How do you get a small helical protein to hold on to a surface that mixes greasy aromatic rings, charged arginines and exposed backbone? Nonpolar groups gain from being buried, while polar ones need a partner to replace the water they lose. That is the problem at this site on the DNA-directed RNA polymerase subunit beta from Nocardia.

The target sequence: MTTFVDSTLEDRCLRYRREFQLPAVIDPTSRHILLYVGARCGAVTMPTELGEQVRQRLRLAGIAGPVVAHPRARRWTFLTGPTQPDSISVTAAAELFRLYTTVACGGSQIVLPSPEDERTGYRTWVQSPQTTADRPPQSFVVDAARDAGASRTPGR

The starting minibinder, 63 residues long: SKEEKKFIKIIQLIGQAHDDGKINTKEAIKYHKKLVKEIDKAGLKEFSKEVKGVIKFLEKQLQ

Folding the sequences together gives this model.
Amino acid sequence: MTTFVDSTLEDRCLRYRREFQLPAVIDPTSRHILLYVGARCGAVTMPTELGEQVRQRLRLAGIAGPVVAHPRARRWTFLTGPTQPDSISVTAAAELFRLYTTVACGGSQIVLPSPEDERTGYRTWVQSPQTTADRPPQSFVVDAARDAGASRTPGR
Amino acid sequence: SKEEKKFIKIIQLIGQAHDDGKINTKEAIKYHKKLVKEIDKAGLKEFSKEVKGVIKFLEKQLQ
């Protein structure tokens, strides 16, 4: 667990940008740190219980990447490599929808934990960013979610 | 279908607003229920069933 103690909103956003190459900016109206989804970073959001299974599957494959918790919605967001919307088949998209799983569109925004969010538990890291290269390919997260959602698929 | 893709985009926006804390769970339910009416008008019976499943998931959070 990585702790980002005693930093300002501005210092936190700068750290996300400098140390982890996350395309983050501060929205002055909401005071949220917004991650821009697109060519540099993708996002896959799913229910917490499914997210736990996906994270375990990825870790067994030697993959760990940043995961944000949204406690109020009881969902987790996995940060991934670039968004590839045309790479998901109609069948895969339907499966993800049934799992209440969203692959973020390019141009959308994900709110990242601020220091205030962490103090209140409003928004937290399940797995904090560790390196600039720790984001898994989006397809790996999508495939793990589909596999975990099937649950009854033996020998996989 | 093109119409299903349009509804899916709206659902994703509702979910994102909920994740971000911009709307609460009651509001998220309200918006999904409103969308179910539009999906039913479009004759998308299976899609309507799936969105009703999301509504049940959200209603469970209020318990």
């Amino acid at each position: 667990m990585t702790t980002f103690v005693d930093s300002t909103l501005e210092d936190r956003c700068l750290r996300y940008r400098r140390e982890f190459q996350l395309p983050a900016v501060i929205d002055p109206t909401s005071r949220h740190i917004l991650l821009y989804v697109g060519a540099r970073c993708g996002a896959v959001t799913m229910p917490t219980e499914l997210g736990e299974q996906v994270r375990q599957r990825l870790r067994l494959a030697g993959i760990a990447g940043p995961v944000v918790a949204h406690p109020r919605a009881r969902r987790w967001t996995f940060l991934t490599g670039p968004t590839q919307p045309d790479s998901i088949s109609v069948t895969a998209a339907a499966e993800l929808f049934r799992l209440y799983t969203t692959v973020a569109c390019g141009g959308s925004q994900i709110v990242l934990p601020s220091p205030e969010d962490e103090r209140t538990g409003y928004r937290t890291w399940v797995q904090s960013p560790q390196t600039t290269a720790d984001r898994p390919p989006q397809s790996f997260v999508v495939d793990a979610a589909r596999d975990a959602g099937a649950s009854r698929t033996p020998g996989r | 279908s093109k119409e299903e893709k349009k509804f899916i985009k709206i659902i994703q926006l509702i979910g994102q607003a909920h994740d971000d804390g911009k709307i609460n769970t009651k509001e998220a339910i309200k918006y999904h229920k409103k969308l179910v009416k539009e999906i039913d008008k479009a004759g998308l019976k299976e899609f309507s069933k799936e969105v009703k499943g999301v509504i049940k998931f959200l209603e469970k959070q209020l318990q």

All structures and binding effects here are computed, not measured. Each round makes its changes to the binder that is the running best at that point.

## Round 1: position 18

Q: Does His18 to Val make the binder–target association less stable?

A: Yes, predicted stability falls sharply. His18, in the binder's first helix, rests against target Ala73, and the valine variant cannot be placed reliably. A short, branched side chain may be a poor substitute for a ring.

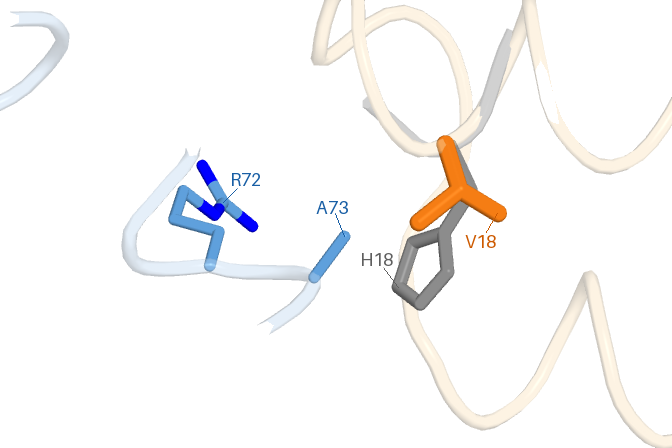
His18 (gray) to Val (orange), overlaid on the earlier pose, with target Arg72 and Ala73 in blue. These views use one predicted model apiece and draw its polar contacts as dashes; only those that persist from model to model count as bonds in the text.

## Round 2: position 19

Q: Is the Asp19 to Tyr variant a poorer binder than the running best?

A: Yes, it is predicted to be much poorer. On the first helix, Asp19 touches target His70 and forms a salt bridge with target Arg75. Tyrosine cancels that charge and adds bulk, which may be why no convincing complex emerges.

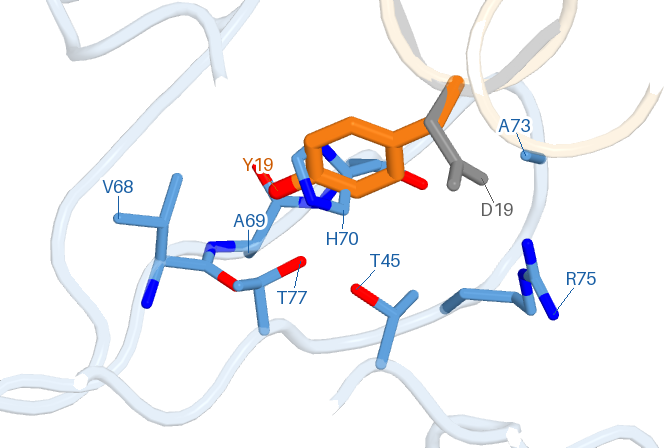
Asp19 to Tyr, overlaid on the earlier pose, near target His70 and Arg75.

## Round 3: position 50

Q: Does Glu50 to Lys improve, impair or maintain binding?

A: It likely impairs binding, as modelled. Glu50, on the third helix, lies against target Phe97 and Arg98, pairing with the arginine's charge. Lysine could repel that arginine, though the variant's placement is uncertain.

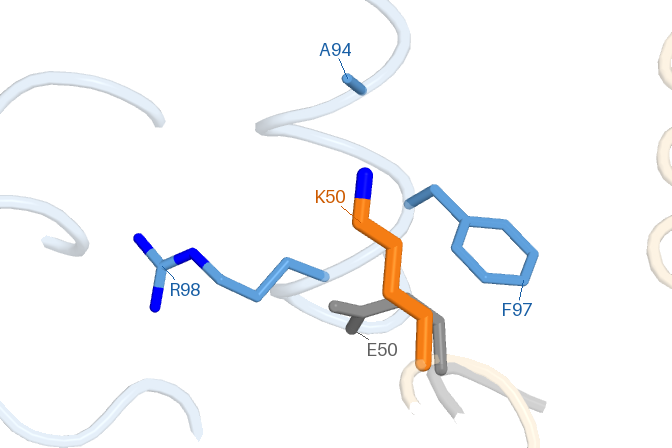
Glu50 to Lys beside target Ala94, Phe97 and Arg98.

## Round 4: positions 24 and 61

Q: Would Asn24 to Gln with Gln61 to Tyr make the binder better?

A: Probably not; the prediction is worse. Loop residue Asn24 only grazes target Arg72, while third-helix Gln61 hydrogen-bonds to the backbone of target Ala73 and leans on target Arg74. The variant has no dependable structure, and neither change can be singled out.

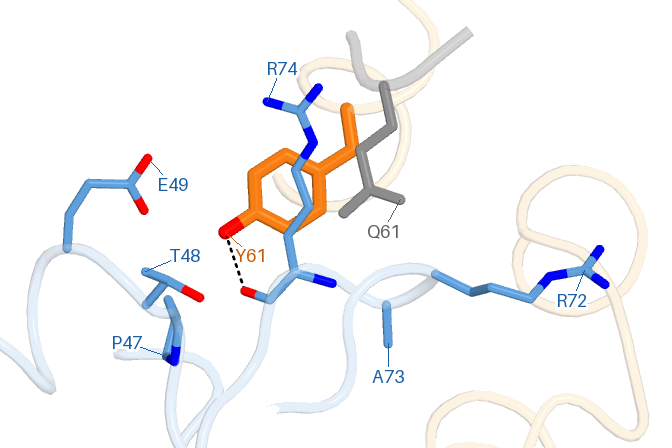
Gln61 to Tyr near target Pro47, Ala73 and Arg74.

## Round 5: position 58

Q: Could Leu58 to Asp cost the binder some of its grip?

A: Yes, the predicted grip loosens greatly. Leu58 merely brushes target Tyr100, too little contact to explain the result or the lack of a clear binding mode. A charge here may disturb the third helix's own packing.

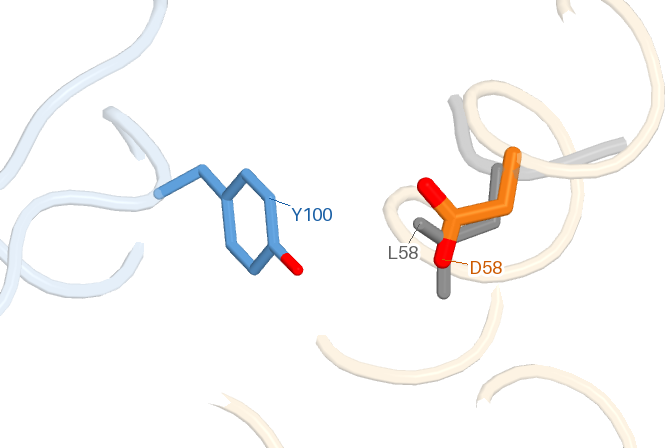
Leu58 to Asp, overlaid on the earlier pose, beside target Tyr100.

## Round 6: positions 47 and 58

Q: With Phe47 to Met and Leu58 to Ile, does the binder become less sticky toward the target?

A: Yes, it is expected to be less sticky. Ile58 makes fuller contact with target Tyr100, but further back on the third helix, Met47 finds no steady partner where Phe47 met target Phe97. The loss may outweigh the gain.

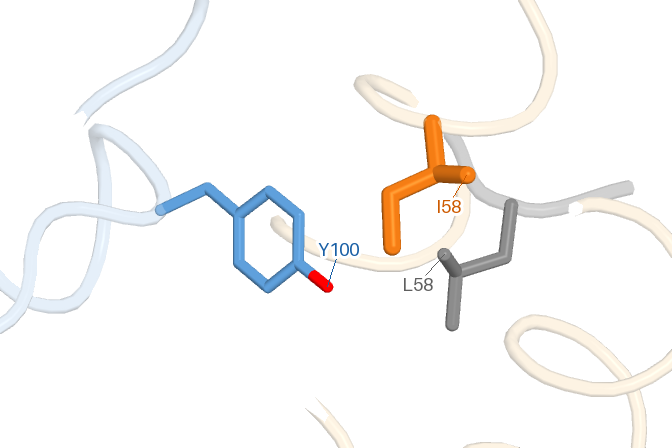
Leu58 to Ile beside target Tyr100.

## Round 7: position 20

Q: Does Asp20 to Tyr make the association less stable?

A: Yes, computed stability drops. First-helix Asp20 sits against target Val111, and its backbone hydrogen-bonds to target Arg123. A large ring may not fit here, but the variant's position is too uncertain to tell.

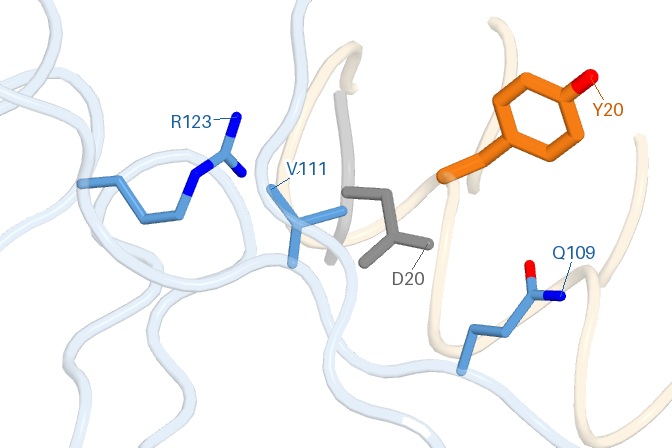
Asp20 to Tyr, overlaid on the earlier pose, near target Gln109, Val111 and Arg123.

## Round 8: position 50

Q: Is the Glu50 to Ala variant a poorer binder than the running best?

A: No, it is predicted to be far better, and the change is kept. Alanine gives up the salt bridge yet still touches target Phe97 and Arg98. Binder Glu4 and Ile8 now reach target Val90, and Ile8 also meets target Ala93, although binder Phe47 leaves target Phe97. A small nonpolar side chain may let the helices settle more favorably.

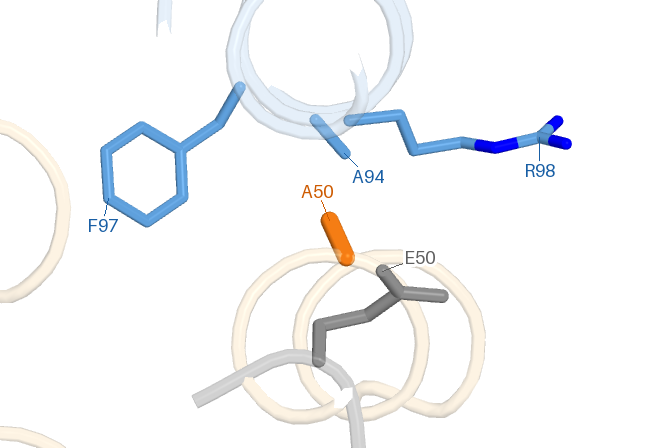
Glu50 to Ala beside target Ala94, Phe97 and Arg98.

## Round 9: positions 11, 47 and 61

Q: Do Ile11 to Val, Phe47 to Leu and Gln61 to His improve, impair or maintain binding?

A: Together they are predicted to impair it. Val11 keeps contact with target Phe97, and His61 with target Arg74. Position 47 switches from target Ala94 to Phe97, which binder Ile8 also reaches. However, binder Ala50 loses target Arg98 and binder Val51 loses target Phe97, suggesting a less snug third helix.

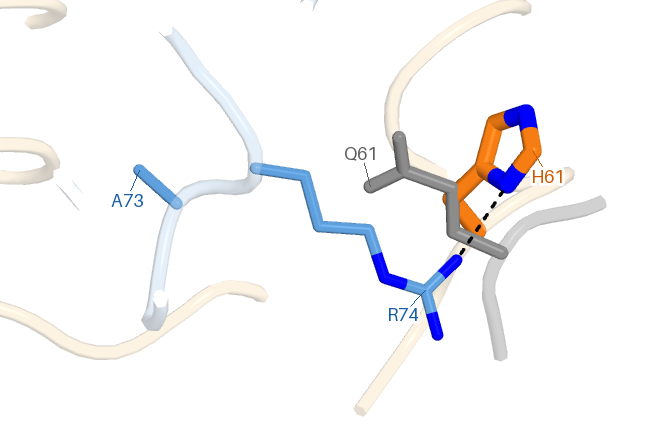
Gln61 to His beside target Ala73 and Arg74.

## Round 10: positions 18 and 50

Q: Would His18 to Phe with Ala50 to Val make the binder better?

A: Probably, yes; predicted binding improves, and both changes carry forward. Phe18 keeps the contact with target Ala73 and adds target Tyr100, while Val50 stays against target Phe97 and Arg98. Extra nonpolar surface plausibly helps, though either change could be responsible.

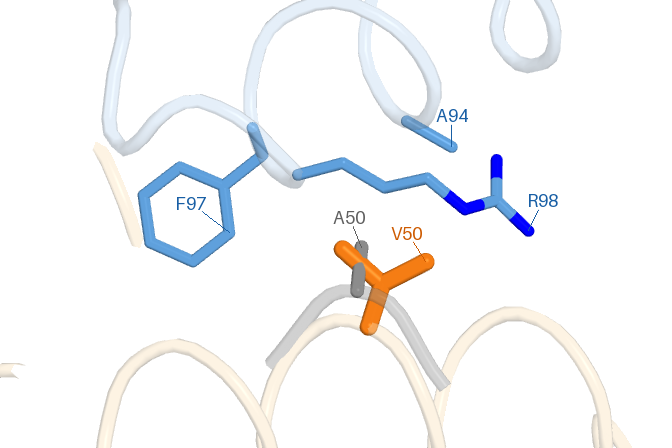
Ala50 to Val beside target Ala94, Phe97 and Arg98.

## Round 11: positions 12 and 54

Q: Could Gln12 to Lys with Val54 to Ala cost the binder some grip?

A: Yes, the modelled grip loosens severely. First-helix Gln12 hydrogen-bonds to the backbone of target Val103, and third-helix Val54 nestles against target Phe97 and Tyr100. With both altered, no trustworthy bound arrangement appears, and this round cannot separate their effects.

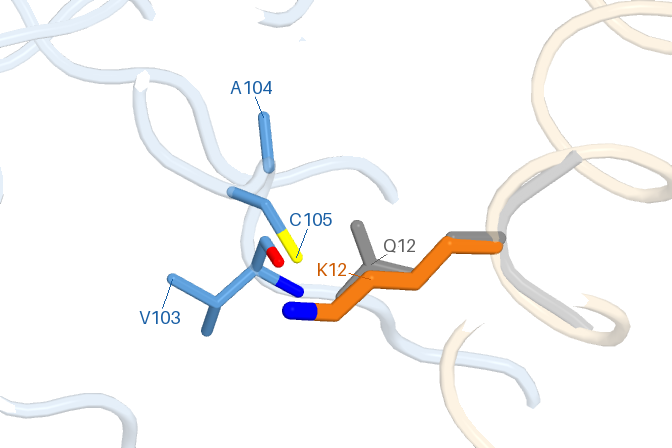
Gln12 to Lys, overlaid on the earlier pose, near target Val103, Ala104 and Cys105.

## Round 12: positions 4 and 61

Q: With Glu4 to Tyr and Gln61 to Glu, does the binder become less sticky?

A: Yes, far less sticky in the prediction. Glu4, early in the first helix, touches target Val90, and Gln61 touches target Arg74. Glutamate beside arginine sounds attractive, but the variant has no well-defined placement, and the contacts do not explain why.

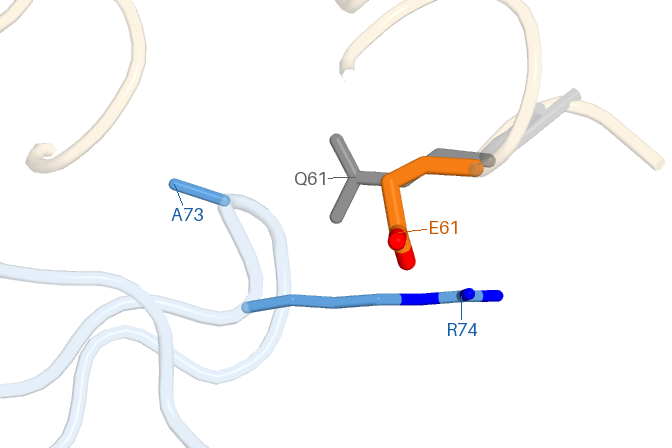
Gln61 to Glu, overlaid on the earlier pose, beside target Ala73 and Arg74.

## Round 13: position 57

Q: Does Phe57 to Trp make the association less stable?

A: Yes, the computed association is much less stable. Both rings reach target Pro47 and Tyr100 from the third helix. Binder Asp20 gains target Val111, but binder Phe18, His32 and Gln61 lose target Tyr100, Phe97 and Arg74, respectively. The larger ring may wedge the surfaces apart.

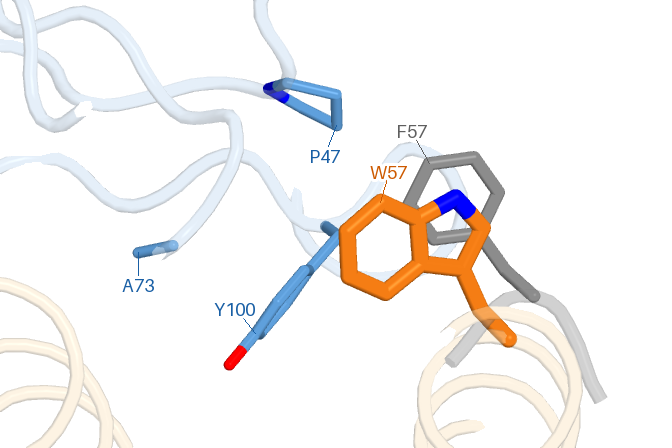
Phe57 to Trp among target Pro47, Ala73 and Tyr100.

## Round 14: positions 11 and 54

Q: Is the variant with Ile11 to Gly and Val54 to Ala a poorer binder than the running best?

A: Yes, it is expected to be much poorer. Gly11 scarcely reaches target Phe97, and Ala54 loses that ring while keeping target Tyr100. Binder His32 also leaves it, and binder Gln12 loses its hydrogen bond. A few contacts form elsewhere, but uncovering target Phe97 is probably costly, and glycine may weaken the first helix.

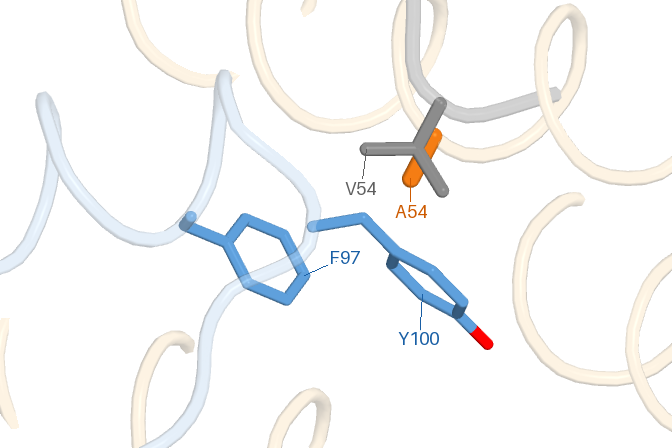
Val54 to Ala beside target Phe97 and Tyr100.

## Round 15: position 12

Q: Does Gln12 to Lys alone improve, impair or maintain binding?

A: It is predicted to impair binding badly. The variant finds no credible fit, so this change alone could account for round 11. Glutamine's neutral amide can both donate and accept hydrogen bonds, which probably suits the backbone at target Val103 better than lysine's charged tip.

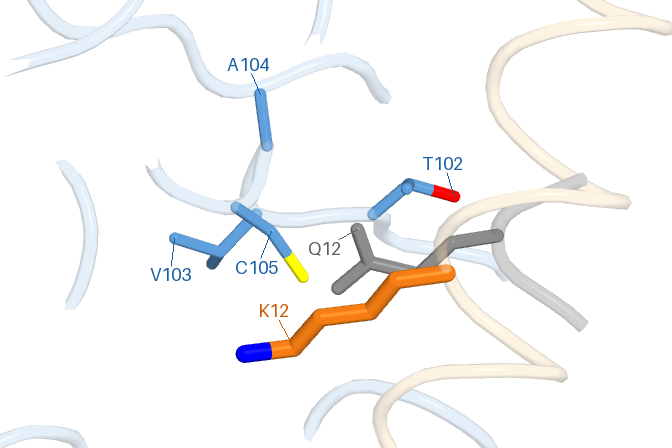
Gln12 to Lys near target Thr102, Val103, Ala104 and Cys105.

## Round 16: positions 12 and 51

Q: Would Gln12 to Glu with Val51 to Met make the binder better?

A: Probably not; the prediction is far worse, with the bound geometry unresolved. Glutamate's side chain cannot donate a hydrogen bond to target Val103, and methionine may crowd the spot where third-helix Val51 meets target Phe97. Either could matter.

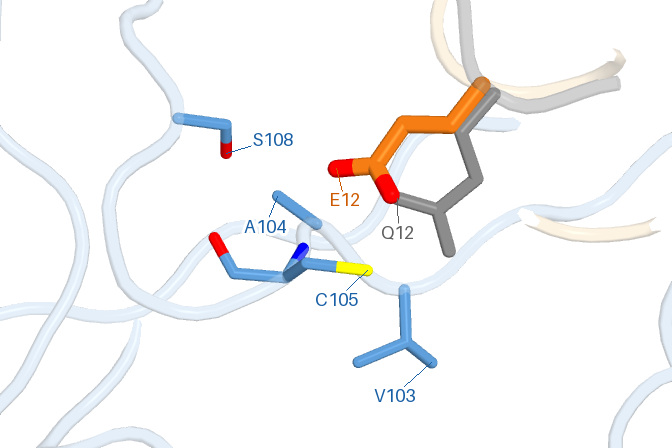
Gln12 to Glu, overlaid on the earlier pose, near target Val103, Cys105 and Ser108.

## Round 17: positions 5, 8 and 22

Q: Could Lys5 to Arg, Ile8 to Val and Lys22 to Tyr cost the binder some grip?

A: No, the predicted grip tightens, and all three are kept. On the first helix, Lys5 only skims target Val90, whereas Arg5 lies against target Asp86 and Val90 and hydrogen-bonds to the backbone of target Ile88. Val8 touches target Val90 as well as Ala93.

In the loop, Lys22 has no regular partner, but Tyr22 contacts target His32 and Val111 and hydrogen-bonds to that histidine. Binder Lys9, Gln12 and Gln16 add contacts along target Val103 to Cys105, while binder Phe18 loses target Tyr100. The broader footprint may explain the gain, which cannot be assigned to one change.

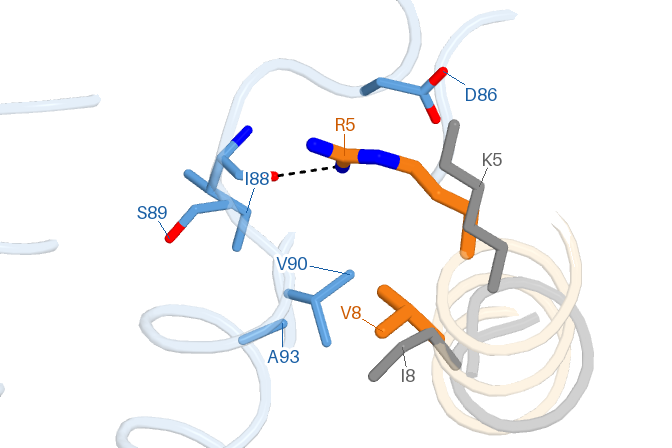
Ile8 to Val and Lys5 to Arg near target Asp86, Ile88, Val90 and Ala93.

## Round 18: positions 4, 16 and 58

Q: With Glu4 to Asp, Gln16 to Asn and Leu58 to Tyr, does the binder become less sticky?

A: Yes, it is modelled as far less sticky. First-helix Gln16 hydrogen-bonds to target Ser108 and the backbone of target Cys105 and Gln109, a network asparagine may be too short to span. But Glu4 touches target Val90 and Leu58 touches target Tyr100, and without a reliable complex the cause stays open.

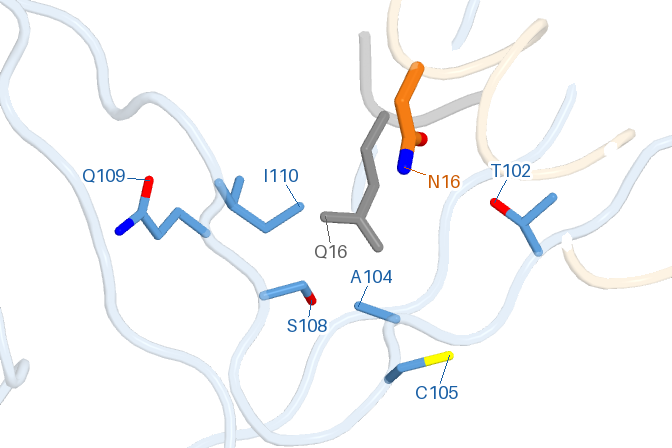
Gln16 to Asn near target Cys105, Ser108 and Gln109.

## What this target wants

The best design overall comes from round 17: SKEERKFVKIIQLIGQAFDDGYINTKEAIKYHKKLVKEIDKAGLKEFSKVVKGVIKFLEKQLQ

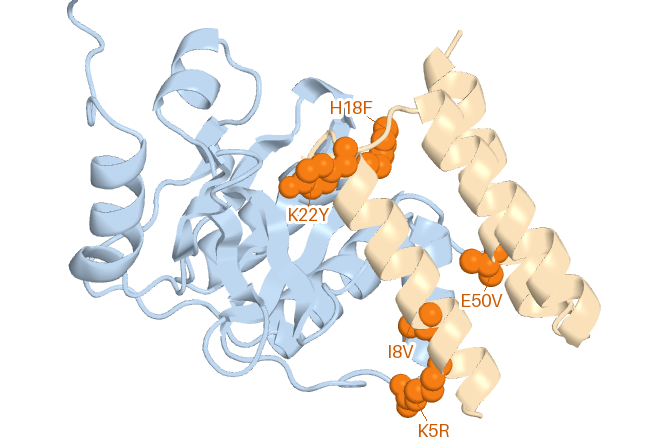
The whole final complex, with the target pale blue, the binder pale orange and side chains that differ from the start as orange spheres.

It carries Lys5 to Arg, Ile8 to Val, His18 to Phe, Lys22 to Tyr and Glu50 to Val. Its interface is confidently modelled, and it is predicted to bind far better than the start.

The predictions favor nonpolar cover for target Phe97 and Tyr100, supplied by binder Ile11, Val50, Val51, Val54, Phe57 and Leu58, with Phe47 nearby. At binder position 50, they prefer a small, uncharged side chain even at the price of a salt bridge. They also favor glutamines at binder positions 12 and 16 to meet the target's backbone, Asp19 opposite target Arg75, and a ring at 18. Binder Arg5 and Tyr22 extend the interface, though the evidence for them, as for Gln16, comes from combined changes.

On the binder, the predictions argue against lysine at 12 or 50, aspartate at 58, valine at 18, tyrosine at 19 or 20, tryptophan at 57, and shrinking 11 and 54 together.